A nanobody against ribosomal protein uL18

This site on the bacterial large ribosomal subunit protein uL18 posed a mixed chemical problem. A strand, a helix and a loop placed hydrophobic side chains close to charged ones and to polar backbone, so a binder had to cover greasy surface while compensating any polar groups it stripped of water.

Target sequence: MTNNNEKLLRRKNRVRSKISGTNNRPRLSVFRSNTRLEVQLINDETSKTLLALTDDKSIKKTKTEKATDLGKIFAEKSIKAGYKSIVFDRRGNKYHGRIKAFADSARSSGLIF

Starting nanobody sequence: QVQLQESGGGSVQAGGSLKLSCAASGRTGSLYTMGWFRQAPGQDREFVATIARSGRPNYADSVKGRFTISRDNAKNTGYLQMNSLKPEDTAVYYCAADTYSIIAEGLIYDYWGQGTQVTVSS

Folding the sequences together gives this model.
Amino acid sequence: MTNNNEKLLRRKNRVRSKISGTNNRPRLSVFRSNTRLEVQLINDETSKTLLALTDDKSIKKTKTEKATDLGKIFAEKSIKAGYKSIVFDRRGNKYHGRIKAFADSARSSGLIF
Amino acid sequence: QVQLQESGGGSVQAGGSLKLSCAASGRTGSLYTMGWFRQAPGQDREFVATIARSGRPNYADSVKGRFTISRDNAKNTGYLQMNSLKPEDTAVYYCAADTYSIIAEGLIYDYWGQGTQVTVSS
């Protein structure tokens, strides 16, 4: 189990090594699980997480509605923190469903990517 | 709308302890993240600690091992236990909160209290 997870992590990290964020244009990384979205804004030059948000499991909305809400809120907070332009890292997720809802909402709310 | 009210500030000698409280009222619904920031005279407001609804804390390096953040979700109240206080801990301490899970040290929280003064004498 542990060795298989380590191999998957190594393969995933290798695939994403070409996507990198800077302080001026940090990397927006999206992780999707069956129950939630987790999003991070990362400065890869300093290996620092600038902002991390997750949707609230207790809110009684569909997963897609929560993704849309998260996109708006993430964009607003990112811009307030001084990060309007970002590099989008889907982390292997297809651009549809909750990922698309999040990303479309973030763009509509002013985030540039 | 959420209102935050800090309490528990005051003056202590170096090495002493204080416990700050932050009571949330209004539409406290799903306040997910609560936190503490501080601002010394002539300086920018700086991160001290945050706590998720789960109880998972995050601390500034300057306070690790001395400060403990906690929360009581039923009372919508957060706490900051401050031990081994130093003169450089002197500041106005602000409670912050947000309805989203945030791991950010910036001033991006939606709700803020009015602040409570902590003064540590040498």

All structures and outcomes were computed predictions, and none was confirmed by experiment. Residues were numbered sequentially along each chain, without an antibody numbering scheme.

The starting nanobody engaged the site through CDR3. Its I102, I103 and A104 lay along target strand residues L51 to L53, its Y100 and I108 rested on the target helix, and its D98 and D110 formed salt bridges with target K77. A script chose the changes and applied them to the current lead, meaning the best design so far.

Trial 1. With S30R in CDR1 and I108V in CDR3, predicted binding was improved. S30 had lacked a steady partner, whereas R30 formed a salt bridge with target D56 and lay against target I59. The smaller V108 kept the backbone hydrogen bond to target K77 but gave up packing against target K80. Binder S101 also gained a backbone hydrogen bond with target T54. The new charge pair was a plausible cause, though neither change was tested alone. This variant became the current lead.

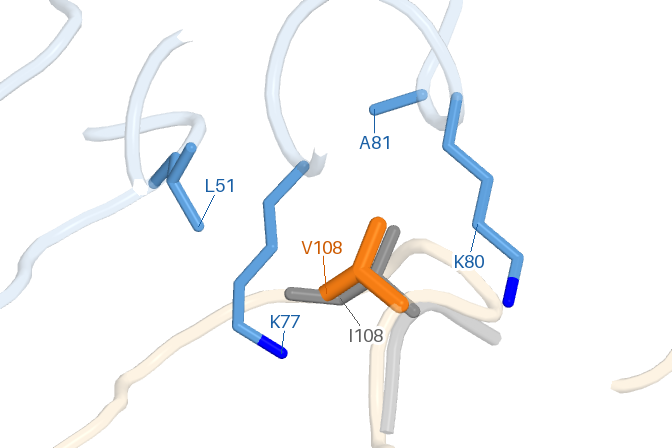
I108V beside target K77, K80 and A81, with the old side chain gray, the new one orange and target residues blue. Only one of the repeated predictions is pictured each time, with dashes for its possible hydrogen bonds; some don't hold up in repeat predictions, and the text doesn't count them.

Trial 2. The CDR3 changes Y100H and D110N gave a poorer predicted binder. Y100 had covered target L70 and I73, and D110 had paired with target K77. The variant could not be placed reliably, so a cost from the smaller, more polar ring or the missing charge could only be inferred. Neither change was kept.

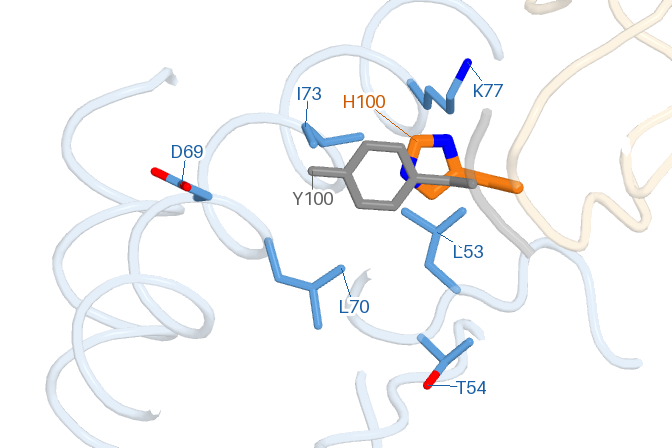
Y100H near target L53, L70 and I73.

Trial 3. Y100F and L107R lowered predicted affinity. F100 still covered target L70 and I73 and added target L53, while binder position 107 only grazed target K80 with either side chain. The backbone hydrogen bond from binder S101 to target T54 disappeared, which may have outweighed the extra hydrophobic contact. The current lead stood.

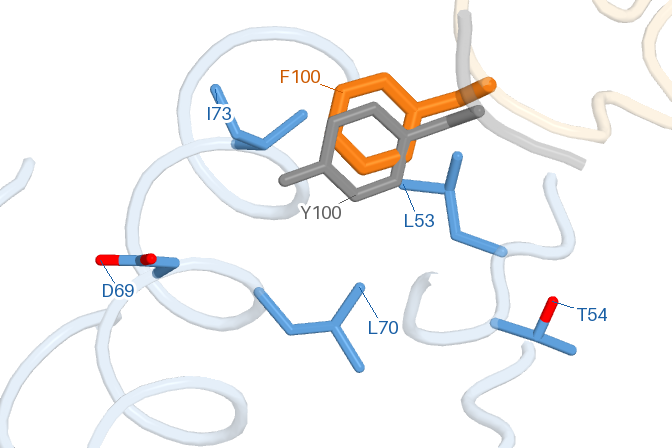
Y100F near target L53, T54, L70 and I73.

Trial 4. A variant carrying Y100N and A104G was predicted to bind far worse and was discarded. No dependable complex emerged. Asparagine was probably too small and polar to replace a ring against target L70 and I73, and glycine removed the methyl group from a residue that had rested on target L51.

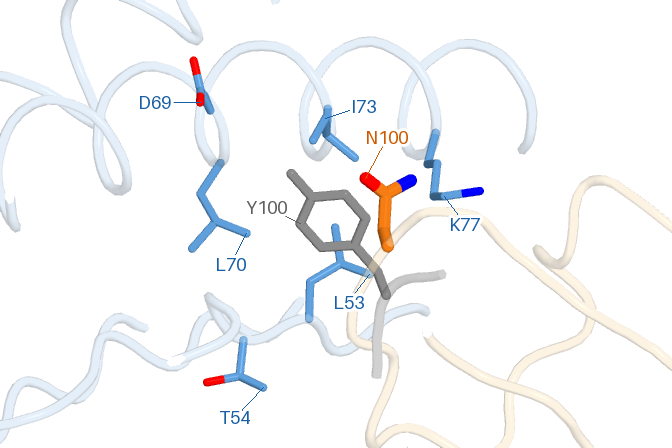
Y100N with target L53, L70, I73 and K77.

Trial 5. I103Y, made alone in CDR3, raised predicted affinity. Tyrosine preserved the backbone hydrogen bond with target A52 and added packing against target T49, suggesting that its longer, flat side chain reached strand surface that isoleucine had missed. Binder Y32 also gained a hydrogen bond to target D56. The change joined the current lead.

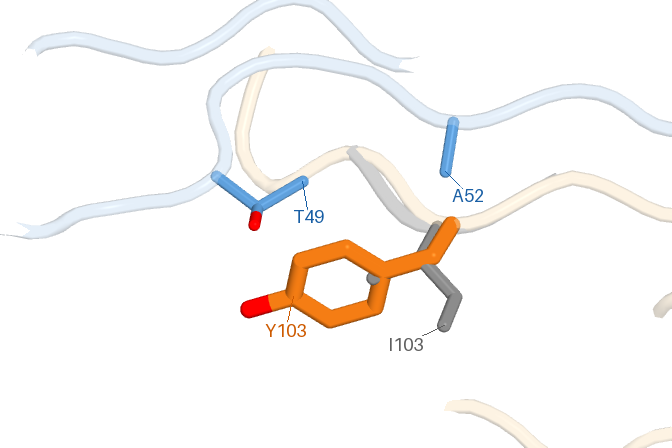
I103Y beside target T49 and A52.

Trial 6. After D98T and Y103L, predicted binding was sharply reduced. Threonine lacked the charge that D98 had offered target K77, and leucine lacked the ring that had met target T49. Either loss could have mattered, but the variant's placement was too uncertain to show new contacts. Both changes were dropped.

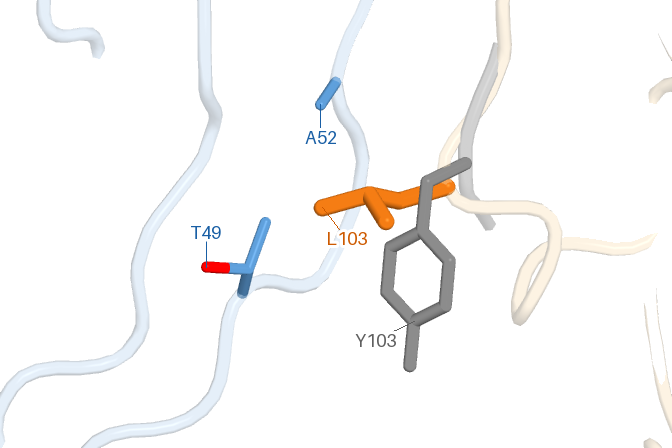
Y103L near target T49 and A52, with the variant laid onto the earlier design's pose.

Trial 7. V108A with D110S made a poorer predicted binder. A108 retained the backbone hydrogen bond to target K77 but no longer packed against target K77, K80 and A81. S110 offered that same K77 a neutral hydrogen bond in place of a salt bridge, and binder R30 lost its bridge to target D56. The hold on the helix appeared to have loosened, and the current lead was retained.

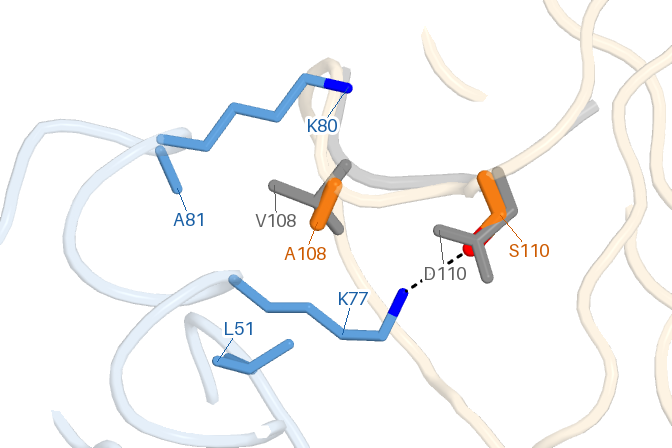
V108A and D110S beside target K77, K80 and A81.

Trial 8. Y100V, I102W, Y103S and V108Y together left predicted affinity far lower. Two aromatic contacts were cut down, while bulky rings replaced I102, which had nestled among target L51, L53 and K77, and V108 on the helix. Gaps and crowding were both plausible, although no trustworthy structure was available to distinguish them. The variant was set aside.

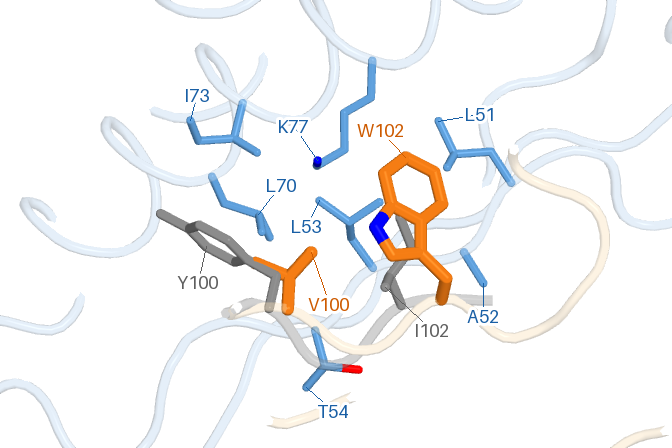
I102W and Y100V near target L51, L53, L70 and I73, with the variant laid onto the earlier design's pose.

Trial 9. With G29S in CDR1 and A104G in CDR3, the nanobody was predicted to bind much worse. Position 29 had no steady contact before or after, and position 104 only skimmed the strand. However, binder I102 lost its packing against target L51, as did binder V108 against target K80. Glycine may have made CDR3 too flexible to seat these residues. Neither change was adopted here.

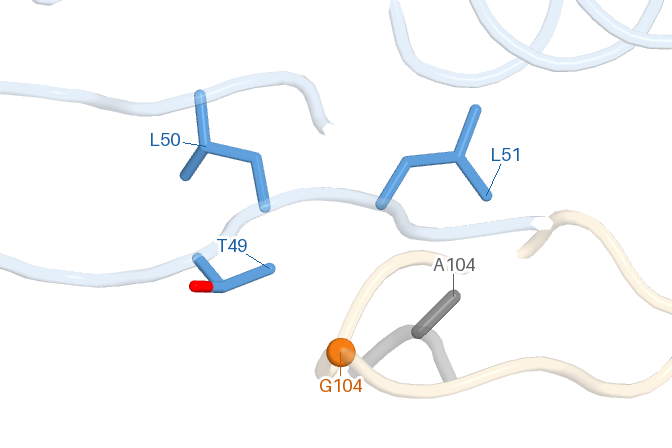
A104G alongside target T49, L50 and L51.

Trial 10. Y32N, S101G, Y103R and E105P left predicted binding essentially unchanged. N32 lost contact with target D56, R103 packed against target A52 instead of T49, and position 105 stayed peripheral. G101 and R103 preserved the backbone hydrogen bonds with target T54 and A52, which may explain the tolerance, though opposing effects could also have cancelled. The current lead stayed.

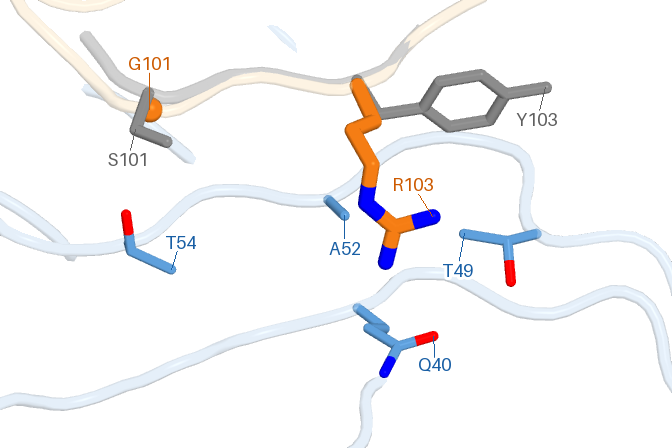
Y103R and S101G beside target T49, A52 and T54.

Trial 11. Predicted affinity was lower with R30M and Y103M, and the pair was rejected. M103 still reached target T49 and kept the backbone bond with target A52. M30, long but uncharged, made no lasting contact, so the lost salt bridge to target D56 seemed the likelier cause.

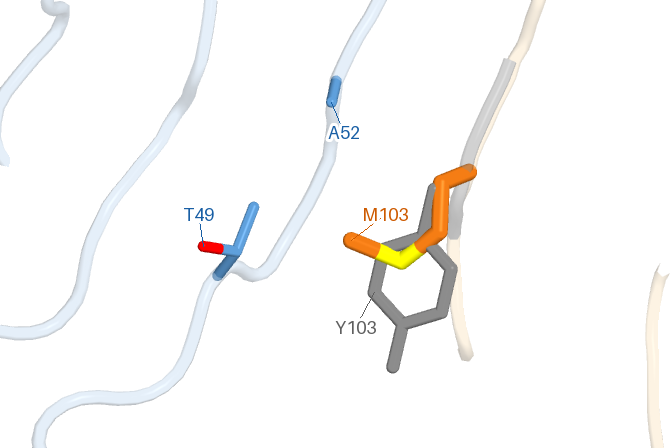
Y103M beside target T49 and A52.

Trial 12. Y103I and D110N reduced predicted binding. The return to isoleucine gave up target T49, undoing the favorable change isolated in trial 5. N110 hydrogen-bonded to target K77 but could not balance its charge, which probably added to the cost. The current lead was kept.

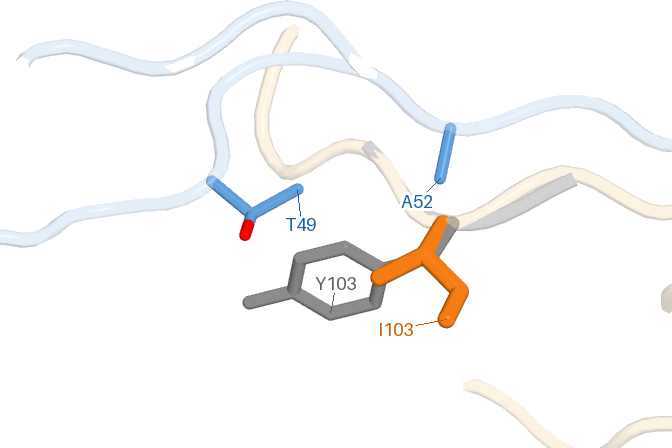
Y103I next to target T49 and A52.

Trial 13. R30N and T99Y produced a much poorer predicted binder. N30 lost the salt bridge to target D56, and Y99 found no stable partner where threonine had brushed that aspartate. Binder Y32 lost its hydrogen bond there too, while binder Y100 and I102 came away from target L70 and L51, respectively. The disturbance seemed to have spread across both loops, and the variant was abandoned.

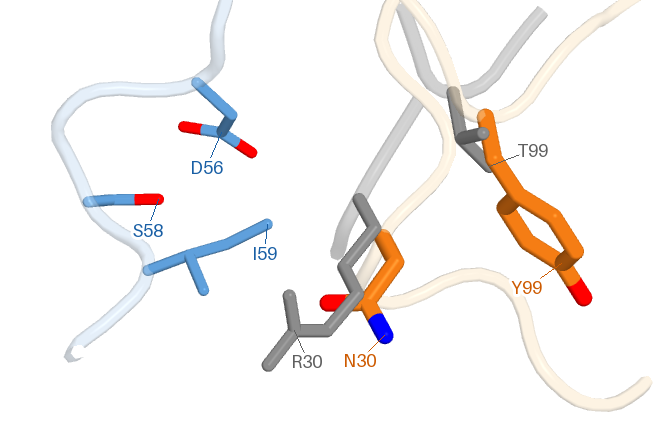
R30N and T99Y near target D56, S58 and I59.

Trial 14. With I102L and G106A in CDR3, predicted binding was greatly improved. L102 stayed against target L53 and K77 but released target L51. A106 packed against target A81, where glycine had made no steady contact. Its methyl group may have both extended the hydrophobic contact and stiffened the loop, but the two changes were not separated. Both entered the current lead.

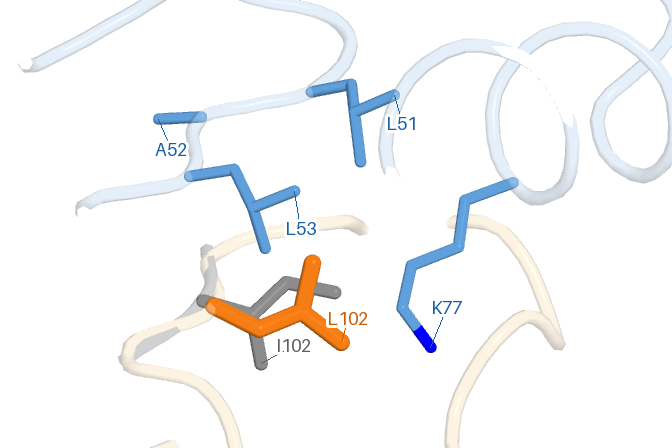
I102L among target L51, L53 and K77.

Trial 15. G29S, A52L in the binder's CDR2, S101V and L102Q gave a better predicted binder. Binder positions 29 and 52 still had no steady contacts, but CDR3 rearranged. V101 took over the packing against target L53 and K77, and the backbone bond with target T54 passed from binder position 101 to Y100, which left target L70. Q102 lay along the strand and formed a backbone bond with target A52. This suggested a shift in register that extended the strand pairing while keeping the hydrophobic patch covered. All four changes were carried forward.

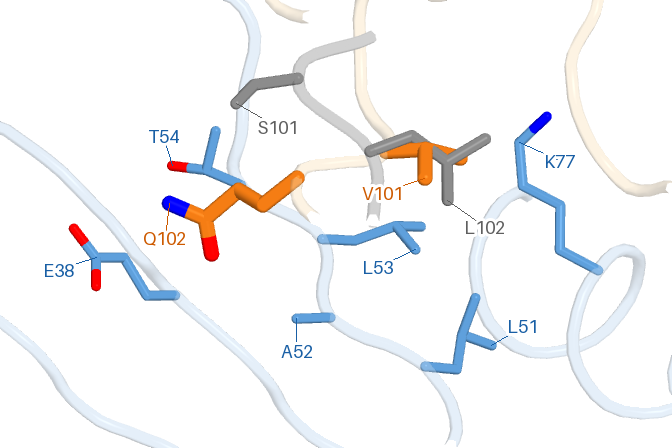
L102Q and S101V beside target A52, L53, T54 and K77.

Trial 16. Y103V and A104I strongly reduced predicted binding. V103 touched target A52 but lost both the backbone bond to it and the packing against target T49. I104 made no stable contact, and binder V101 left target L53. Adjacent branched side chains may have upset the strand pairing, and a new salt bridge from binder E105 to target K48 did not compensate. The current lead held.

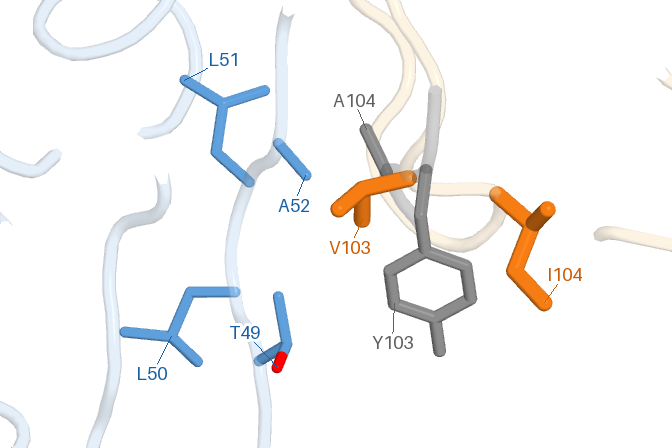
Y103V and A104I along target T49, L50, L51 and A52.

Trial 17. With Y32N and D110P, the design was predicted to bind far worse and was not kept. Y32 had rested on target T54 and D110 had paired with target K77, but the variant had no reliable binding mode. Proline, which removed the charge and constrained the backbone, was the stronger suspect, since Y32N had been tolerated in trial 10, albeit in a different background.

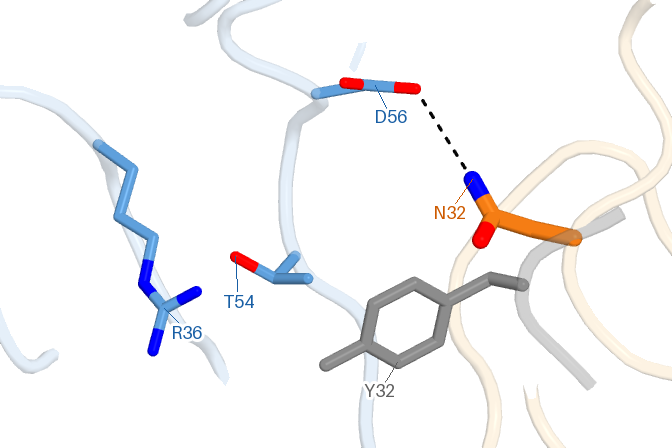
Y32N near target R36, T54 and D56.

The best design overall came from trial 15 and was predicted to bind far better than the start, with a confidently modelled interface. It carried G29S, S30R, A52L, S101V, I102Q, I103Y, G106A and I108V.

Final nanobody sequence: QVQLQESGGGSVQAGGSLKLSCAASGRTSRLYTMGWFRQAPGQDREFVATILRSGRPNYADSVKGRFTISRDNAKNTGYLQMNSLKPEDTAVYYCAADTYVQYAEALVYDYWGQGTQVTVSS

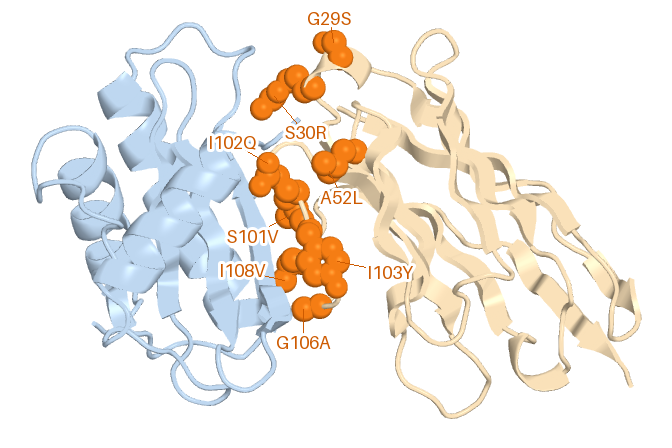
The whole final complex, with the target pale blue, the binder pale orange and side chains that differ from the start as orange spheres.

The predictions favored a CDR3 that paired its backbone with the target strand, finally through binder Y100, Q102 and Y103 against target T54 and A52. Tyrosine was preferred at binder position 100, against target I73, and at 103, where it reached target T49 and was the only change tested alone. The patch at target L53 and K77 was best covered by an aliphatic side chain, from binder position 101 or 102 depending on register. The compact hydrophobic residues A106 and V108 of the binder suited the helix around target A81.

Around this core, the predictions favored complementary charges: binder R30 for target D56, and binder D98 and D110 for target K77. They disfavored variants that neutralized those charges, replaced Y100, put glycine or isoleucine at 104, shrank 108 to alanine, or placed large rings at 102 and 108, although each of these cautions rested on changes made in combination.